Editing a nanobody against a protein adenylyltransferase

The target is a protein adenylyltransferase, or possibly one domain of it. The site spans a strand and its neighboring helices and loops, where hydrophobic patches lie between acidic and basic side chains.

Target sequence: MATEDISTRLAQLKPKLEQEYPISELGIFGSYARGEQQPDSDLDILVAFDKPVTLFDLVRLENELTEELGIEVDLVTKDSLKPRVESRVRDDLVML

Starting nanobody: QVQLVESGGGLVQAGGSLRLSCAASRSNLRIFSMGWYRQAPGKQRELVADILRSGSTYYADSVKGRFTIARDNAKNTAYLQMNSLKPEDTAVYYCNALELFAPGEELWGQGTQVTVSS

This is the structural model for those sequences.
């Protein structure tokens, strides 16, 4: 699936997700953002929240995104990144 | 207590190859990123290569096309294949890992010397 198609579909899902989760940022990074994905690549999604969520919420959201997009999603919270790694993630980040 | 176990360094002639490996001592961790940094004498530590749990890779410009990073998520192990080595690649290479769900938890290996003679 092309990156632009995934971005469009995720943007269409975003309003529904914002009703279910306190999402403040949502973006794609990694191989899909660079157009370098292989057929078996997972989709890297960065999320930030403006209120605390539980680990259970993160797993549920990750599974929901995988189901809706038909691609294995690896969900990453902004708070989990060290500054050094965060800068690399932001270099290829496609915000929605 | 989690540790990174490194192997594979050494002395090699220019144009040669080396393979580094790095394994977390526990396999039940959800490690987000694994990779290598290097530090030559008198220089700052710099990123060499990084690989995410998803398989996404990042490389320093100076190693693109020559180095390949891979990981085995089941073993929490990463591998760095270093081909077409140059004297400028001489450095101590440090394995680095970032654990998911433990903000601030960053692991470093002890470092392994790579020396490339001309």
């Amino acid at each position: 699936m092309a990156t632009e198609d995934i971005s469009t579909r995720l943007a269409q899902l975003k309003p529904k997700l914002e009703q279910e989760y306190p999402i403040s940022e949502l973006g794609i990074f990694g191989s899909y953002a660079r157009g370098e994905q292989q057929p078996d690549s997972d989709l890297d999604i960065l999320v930030a929240f403006d209120k605390p969520v539980t680990l259970f919420d993160l797993v549920r959201l990750e599974n929901e995104l995988t189901e809706e997009l038909g691609i294995e999603v690896d969900l990453v919270t902004k708070d989990s990144l060290k500054p050094r790694v965060e800068s690399r993630v932001r270099d290829d980040l496609v915000m929605l | 207590q989690v540790q990174l176990v490194e192997s594979g360094g050494g002395l090699v002639q220019a144009g040669g190859s080396l393979r580094l490996s790095c394994a977390a001592s526990r396999s039940n961790l959800r490690i987000f990123s694994m990779g290598w940094y290097r530090q030559a004498p008198g220089k700052q530590r710099e990123l060499v290569a990084d690989i995410l749990r998803s398989g996404s890779t990042y490389y320093a410009d100076s190693v693109k096309g020559r180095f390949t990073i891979a990981r085995d998520n089941a073993k929490n192990t990463a591998y760095l294949q270093m081909n077409s080595l140059k004297p400028e690649d001489t450095a101590v290479y440090y394995c680095n890992a970032l654990e998911l769900f433990a903000p601030g938890e960053e692991l470093w290996g002890q470092g392994t010397q790579v020396t490339v003679s001309s």

Residues are numbered sequentially along each chain, not by an antibody scheme. All structures and outcomes here are computed, and none has been tested experimentally.

The nanobody starts with its CDR2 loop near the target's Asp42, Asp44 and Asp74, and its CDR3 loop against the target's Leu55, Leu58 and Lys82. Each mutant is made from the working design, the best so far, and compared with it.

1. Does changing phenylalanine 32 to methionine and tyrosine 58 to serine enhance affinity? Prediction: no, it is diminished. In CDR1, Phe32 rests on the target's Phe29, Val76 and Leu81, while CDR2's Tyr58 lies against target Arg88 and hydrogen-bonds to Asp92. The mutant has no reliable pose. Losing either ring could be responsible, and the starting design stays.

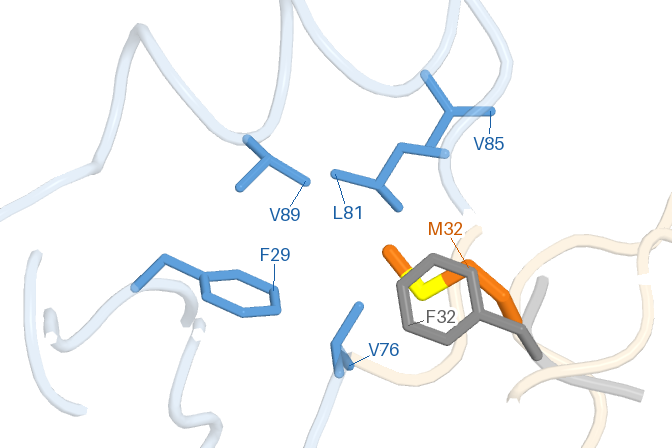
Phenylalanine 32 to methionine near target Phe29, Val76 and Leu81, with the old side chain gray, the new orange and target residues blue. In every panel, a dashed line is a polar contact in that particular model; the text counts only contacts that most of the models share.

2. How does binding shift, if at all, with glutamate 99 to asparagine and alanine 102 to leucine? Prediction: it shifts upward. Neither CDR3 position had a lasting contact before. Now Leu102 reaches the target's Leu55 and Asn99 grazes its Ser80, although a backbone hydrogen bond from binder Thr57 to target Arg34 disappears. Extra hydrophobic burial may help, but the edits cannot be separated. Both are kept.

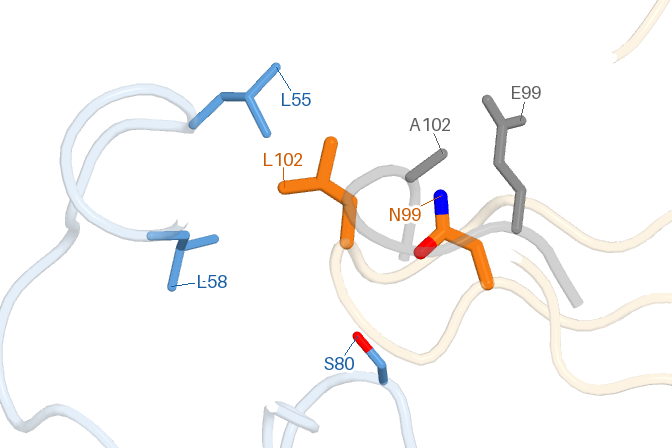
Overlay of alanine 102 to leucine and glutamate 99 to asparagine, near target Leu55, Leu58 and Ser80.

3. Is proline 103 to glycine a gain-of-affinity edit? Prediction: yes, affinity improves. The CDR3 proline sat against the target's Asp79 and Ser80, whereas glycine makes a backbone hydrogen bond to Ser80. Binder Asp50, Asn96 and Leu98 also gain contacts with target Arg84. Removing proline's ring frees the backbone and restores its NH, which probably lets the loop settle. Gly103 joins the working design.

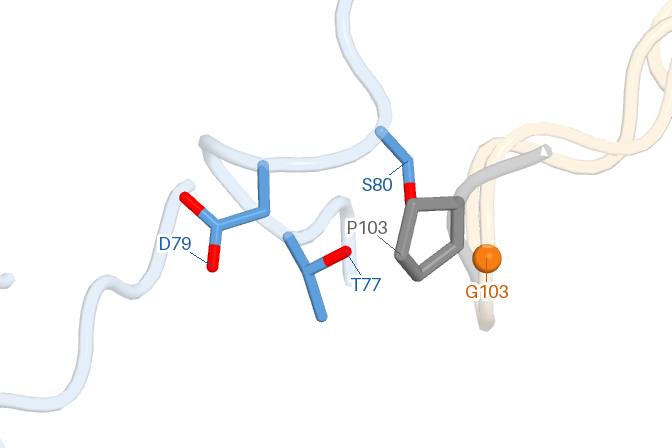
Proline 103 to glycine, near target Thr77, Asp79 and Ser80.

4. Which way does affinity move with arginine 53 to tryptophan and phenylalanine 101 to tryptophan? Prediction: sharply downward. CDR2's Arg53 forms salt bridges with the target's Glu62 and Asp74, and CDR3's Phe101 nestles among target Leu55, Leu58, Val59 and Leu75. No dependable pose emerges, perhaps because of lost charge pairing, a crowded patch, or both. The edits are dropped.

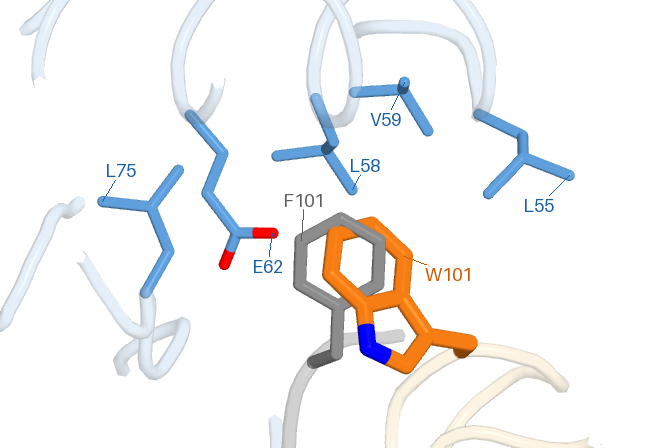
Overlay of phenylalanine 101 to tryptophan, near target Leu55, Leu58, Val59 and Leu75.

5. Do serine 54 to methionine and leucine 98 to threonine compromise recognition? Prediction: no, recognition improves. In CDR2, Met54 gives up serine's contacts with target Asp42 and Asp44, but reaches Glu72 and keeps the backbone bond to Asp74. Binder Ser56 takes up hydrogen bonding to target Asp44. In CDR3, Thr98 retains leucine's contact with target Lys82 but loses Arg84. With gains and losses mixed, the cause is unclear. Both edits carry forward.

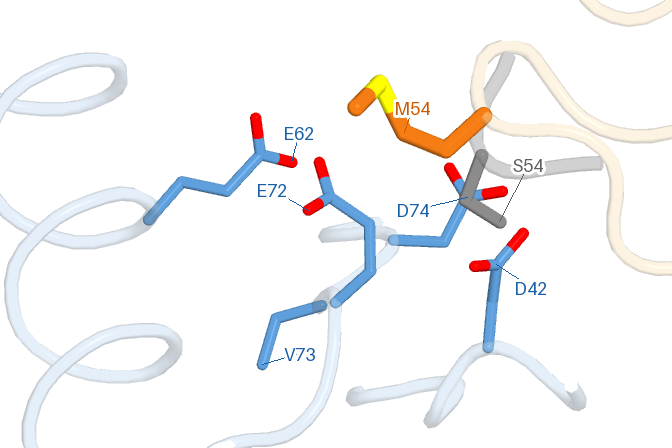
Overlay of serine 54 to methionine, near target Asp42, Glu72 and Asp74.

6. Does changing serine 56 to alanine and tyrosine 58 to arginine enhance affinity? Prediction: no, it is comparable. CDR2's position 56 trades hydrogen bonds with target Asp42 and Asp44 for a backbone bond to Arg88. Like tyrosine, Arg58 lies along target Arg88, adding a hydrogen bond to Ser87 but bringing positive charges together. These changes may cancel, and the working design stands.

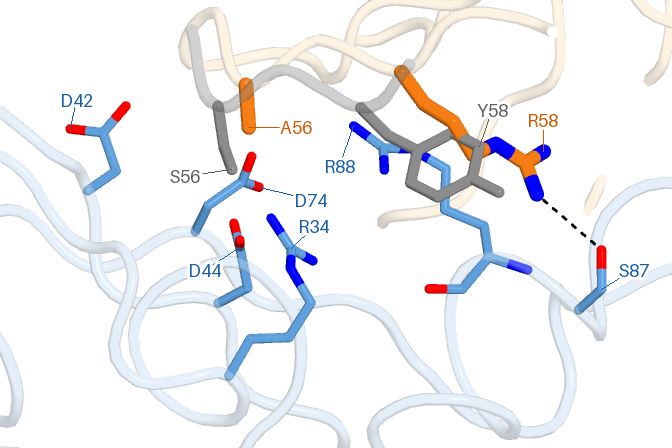
Tyrosine 58 to arginine and serine 56 to alanine, near target Asp42, Asp44, Ser87 and Arg88.

7. What happens to binding with arginine 53 to tyrosine and asparagine 99 to isoleucine? Prediction: it falls steeply. Binder Arg53 pairs with the target's Glu62, while binder Asn99 only brushes target Ser80. The mutant finds no convincing pose and is discarded. Both aromatic replacements of Arg53 have fared badly, suggesting its charge matters, though each came with another edit.

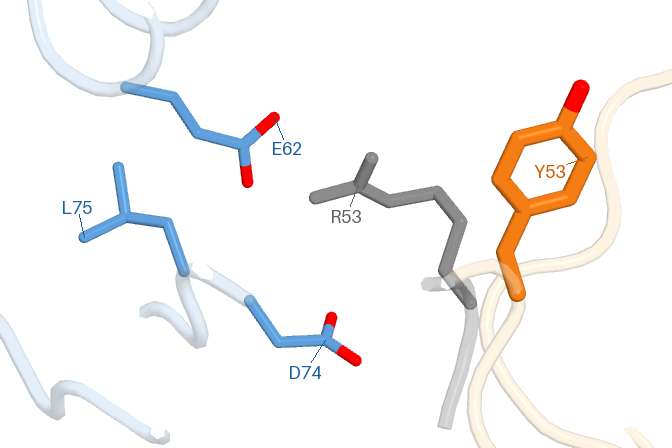
Overlay of arginine 53 to tyrosine, near target Glu62, Asp74 and Leu75.

8. Are threonine 98 to valine and phenylalanine 101 to proline a gain-of-affinity pair? Prediction: no, they greatly reduce affinity. Binder Thr98 touches target Lys82. Binder Phe101 covers the patch around target Leu55 and makes a backbone hydrogen bond to Thr77. Proline offers less reach and no backbone NH, which may explain the lack of a reliable pose, though valine could contribute. Neither is kept.

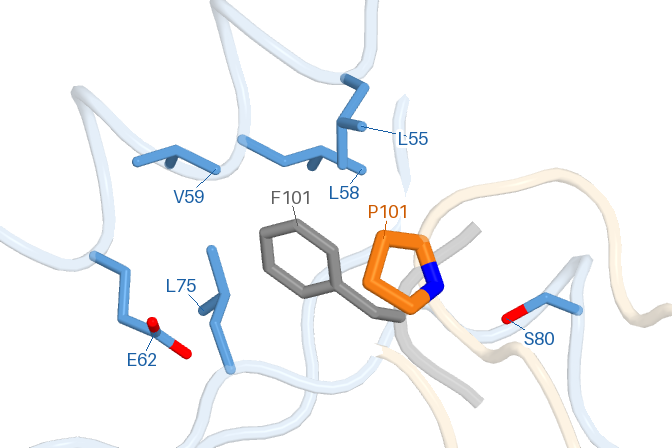
Phenylalanine 101 to proline, near target Leu55, Leu58, Val59 and Leu75.

9. In which direction do glycine 55 to alanine and tyrosine 58 to arginine move affinity? Prediction: neither, as affinity is likely about the same. CDR2's Gly55 skims target Asp42 and Asp74, and alanine skims only Asp42. Binder Arg58 again rests on target Arg88 despite their like charges, perhaps because flat guanidinium groups can stack. The working design is unchanged.

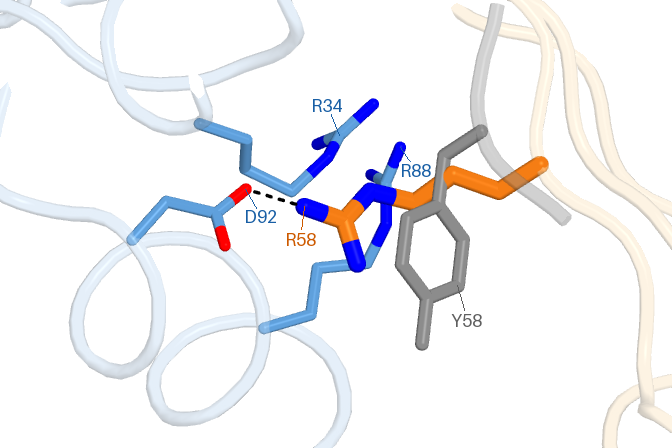
Tyrosine 58 to arginine, near target Arg34, Arg88 and Asp92.

10. Do leucine 52 to valine and serine 56 to lysine compromise recognition? Prediction: yes, severely. In CDR2, Leu52 leans on target Phe29 and Asp74, and Ser56 hydrogen-bonds to target Asp42 and Asp44. Lysine would complement those acids, yet no trustworthy pose results. It may be too long, or valine too short, and both are dropped.

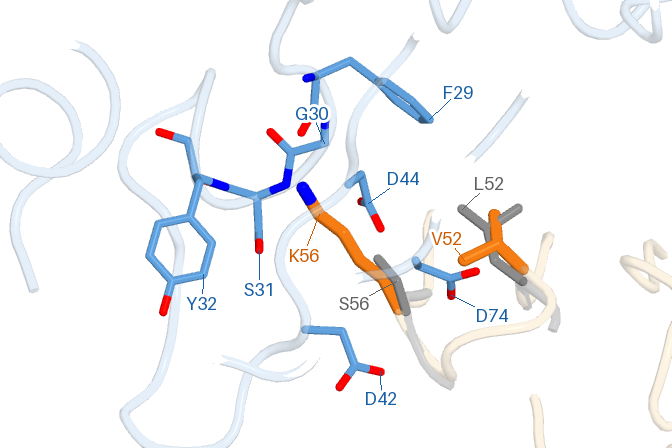
Overlay of leucine 52 to valine and serine 56 to lysine, near target Phe29, Asp42, Asp44 and Asp74.

11. Does changing asparagine 96 to tyrosine and phenylalanine 101 to leucine enhance affinity? Prediction: no, it is much diminished. At the base of CDR3, Tyr96 presses on target Arg84, which asparagine only grazed. Binder Leu101 keeps the contacts with target Leu55, Leu58, Leu75 and Thr77 but misses Val59, and binder Thr98 leaves target Lys82. These modest changes do not explain so large a drop. The mutant is set aside.

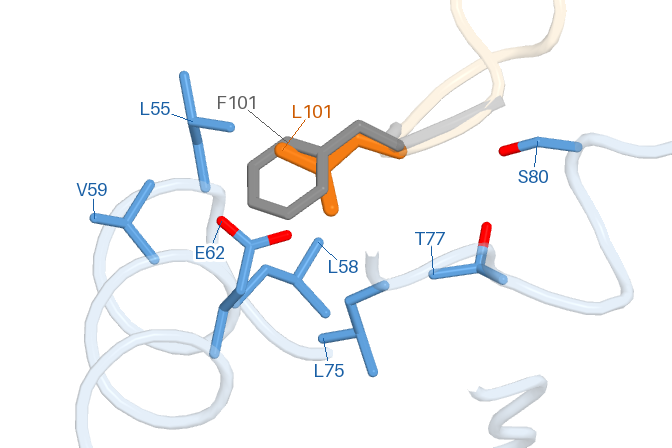
Phenylalanine 101 to leucine, near target Leu55, Leu58, Val59 and Leu75.

12. How does binding shift with aspartate 50 to glutamine and serine 56 to asparagine? Prediction: it shifts far downward. CDR2's Asp50 forms a salt bridge with target Arg88, which neutral glutamine cannot replace. Asparagine also adds bulk where binder Ser56 meets target Asp42 and Asp44. Either could account for the absence of a settled pose, and neither is kept.

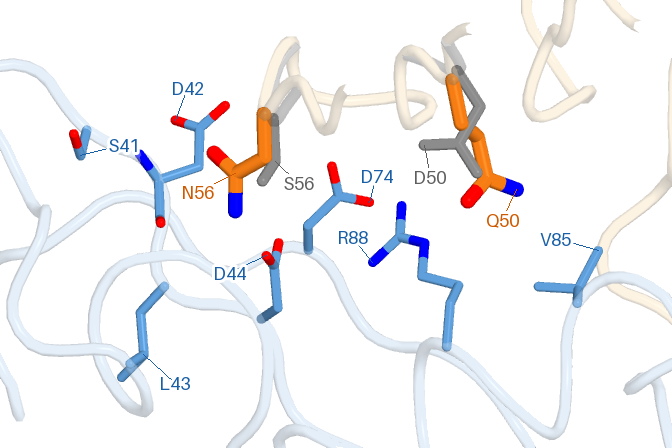
Overlay of serine 56 to asparagine and aspartate 50 to glutamine, near target Asp42, Asp44 and Arg88.

13. Are leucine 100 to tyrosine and glycine 104 to asparagine a gain-of-affinity pair? Prediction: no, affinity drops heavily. CDR3's Leu100 sits on target Val76 and Leu81 and bonds backbone to backbone with Thr77. Binder Gly104 makes a backbone hydrogen bond to target Lys82. The mutant lacks a credible pose, possibly because larger side chains obstruct this close approach. The working design stays.

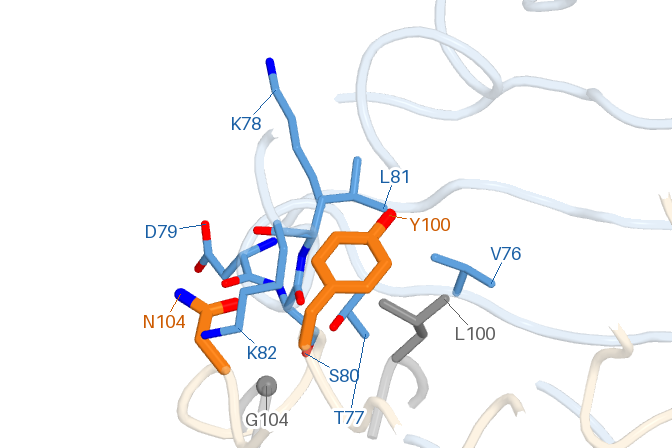
Overlay of leucine 100 to tyrosine and glycine 104 to asparagine, near target Val76, Thr77, Leu81 and Lys82.

14. Which way does affinity move with phenylalanine 101 to leucine and leucine 102 to phenylalanine? Prediction: upward. Binder Leu101 again gives up target Val59, but binder Phe102 covers target Thr54 as well as Leu55 and Leu58. Binder Arg53 and Leu100 gain backbone hydrogen bonds to target Asp74 and Thr77, respectively. Leu101 also appeared in mutant 11, so either tyrosine 96 hurt there or the ring at 102 compensates here. Both edits are adopted.

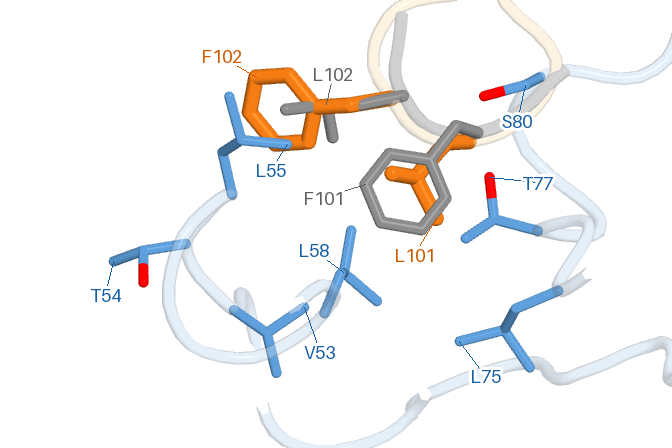
Phenylalanine 101 to leucine and leucine 102 to phenylalanine, near target Thr54, Leu55, Leu58 and Leu75.

15. Does tyrosine 58 to valine compromise recognition? Prediction: yes, badly. This lone edit removes the binder's ring from target Arg88 and leaves no dependable pose. Since arginine was tolerated in two mutants, the position seems to need a long side chain with a flat end, which valine lacks. Tyr58 stays.

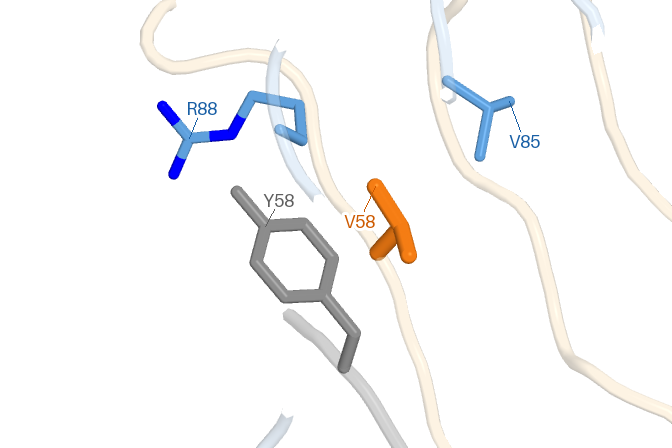
Tyrosine 58 to valine, near target Val85 and Arg88.

16. Does changing tyrosine 58 to phenylalanine and leucine 100 to lysine enhance affinity? Prediction: no, it is greatly diminished. Phenylalanine removes only a hydroxyl from the binder ring that meets target Arg88, whereas lysine puts a charge where binder Leu100 covers target Val76 and Leu81. Lysine is thus the likelier reason no reliable pose is found, though it is not tested alone. Both are dropped.

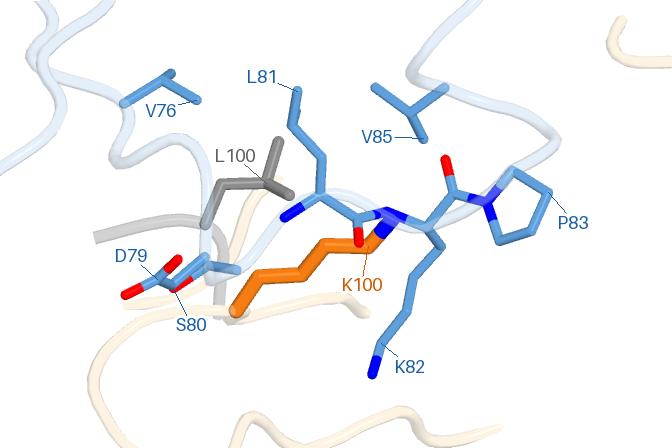
Overlay of leucine 100 to lysine, near target Val76, Leu81 and Lys82.

17. How does binding shift, if at all, with serine 56 to threonine? Prediction: it shifts strongly downward. Binder Thr56 still hydrogen-bonds to target Asp44 and now presses against it, but the backbone bond to Asp42 is gone. Space looks tight here, since mutants with alanine held level while those with lysine, asparagine or threonine fell. Ser56 stays.

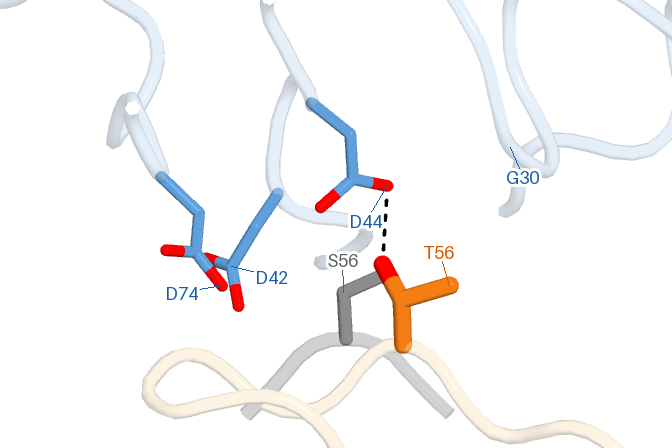
Serine 56 to threonine, near target Asp42, Asp44 and Asp74.

The best design overall is mutant 14, predicted to bind far better than the start, with a confidently modelled interface. It carries Met54, Thr98, Asn99, Leu101, Phe102 and Gly103.

Final nanobody: QVQLVESGGGLVQAGGSLRLSCAASRSNLRIFSMGWYRQAPGKQRELVADILRMGSTYYADSVKGRFTIARDNAKNTAYLQMNSLKPEDTAVYYCNATNLLFGGEELWGQGTQVTVSS

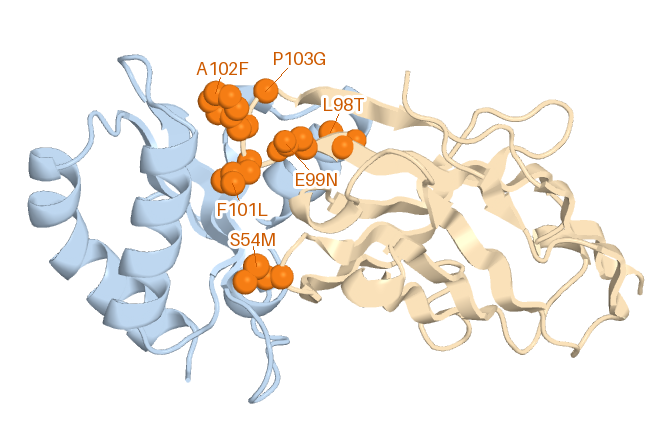
The final complex, with the target pale blue, the binder pale orange and side chains that differ from the start as orange spheres.

So what does this target want? The predictions favor a hydrophobic CDR3, with Leu100 on the target's Val76 and Leu81, and Leu101 and Phe102 on the patch around its Leu55 and Leu58. Glycines at binder positions 103 and 104 allow backbone hydrogen bonds to target Ser80 and Lys82.

In CDR2, they favor complementary charges, with Arg53 facing target Glu62 and Asp50 facing target Arg88. Binder Leu52 and Met54 supply packing around target Asp74, position 56 should stay small beside target Asp42 and Asp44, and position 58 suits a long, flat side chain against target Arg88. Binder Tyr37, Glu106 and Trp108 surround target Arg84, but were never varied.

The clearest edits to avoid in the binder are valine at 58 and threonine at 56, each predicted to weaken binding greatly on its own. Paired edits also caution against neutralizing 50 or 53, putting charge or bulk at 100, and placing proline or tryptophan at 101.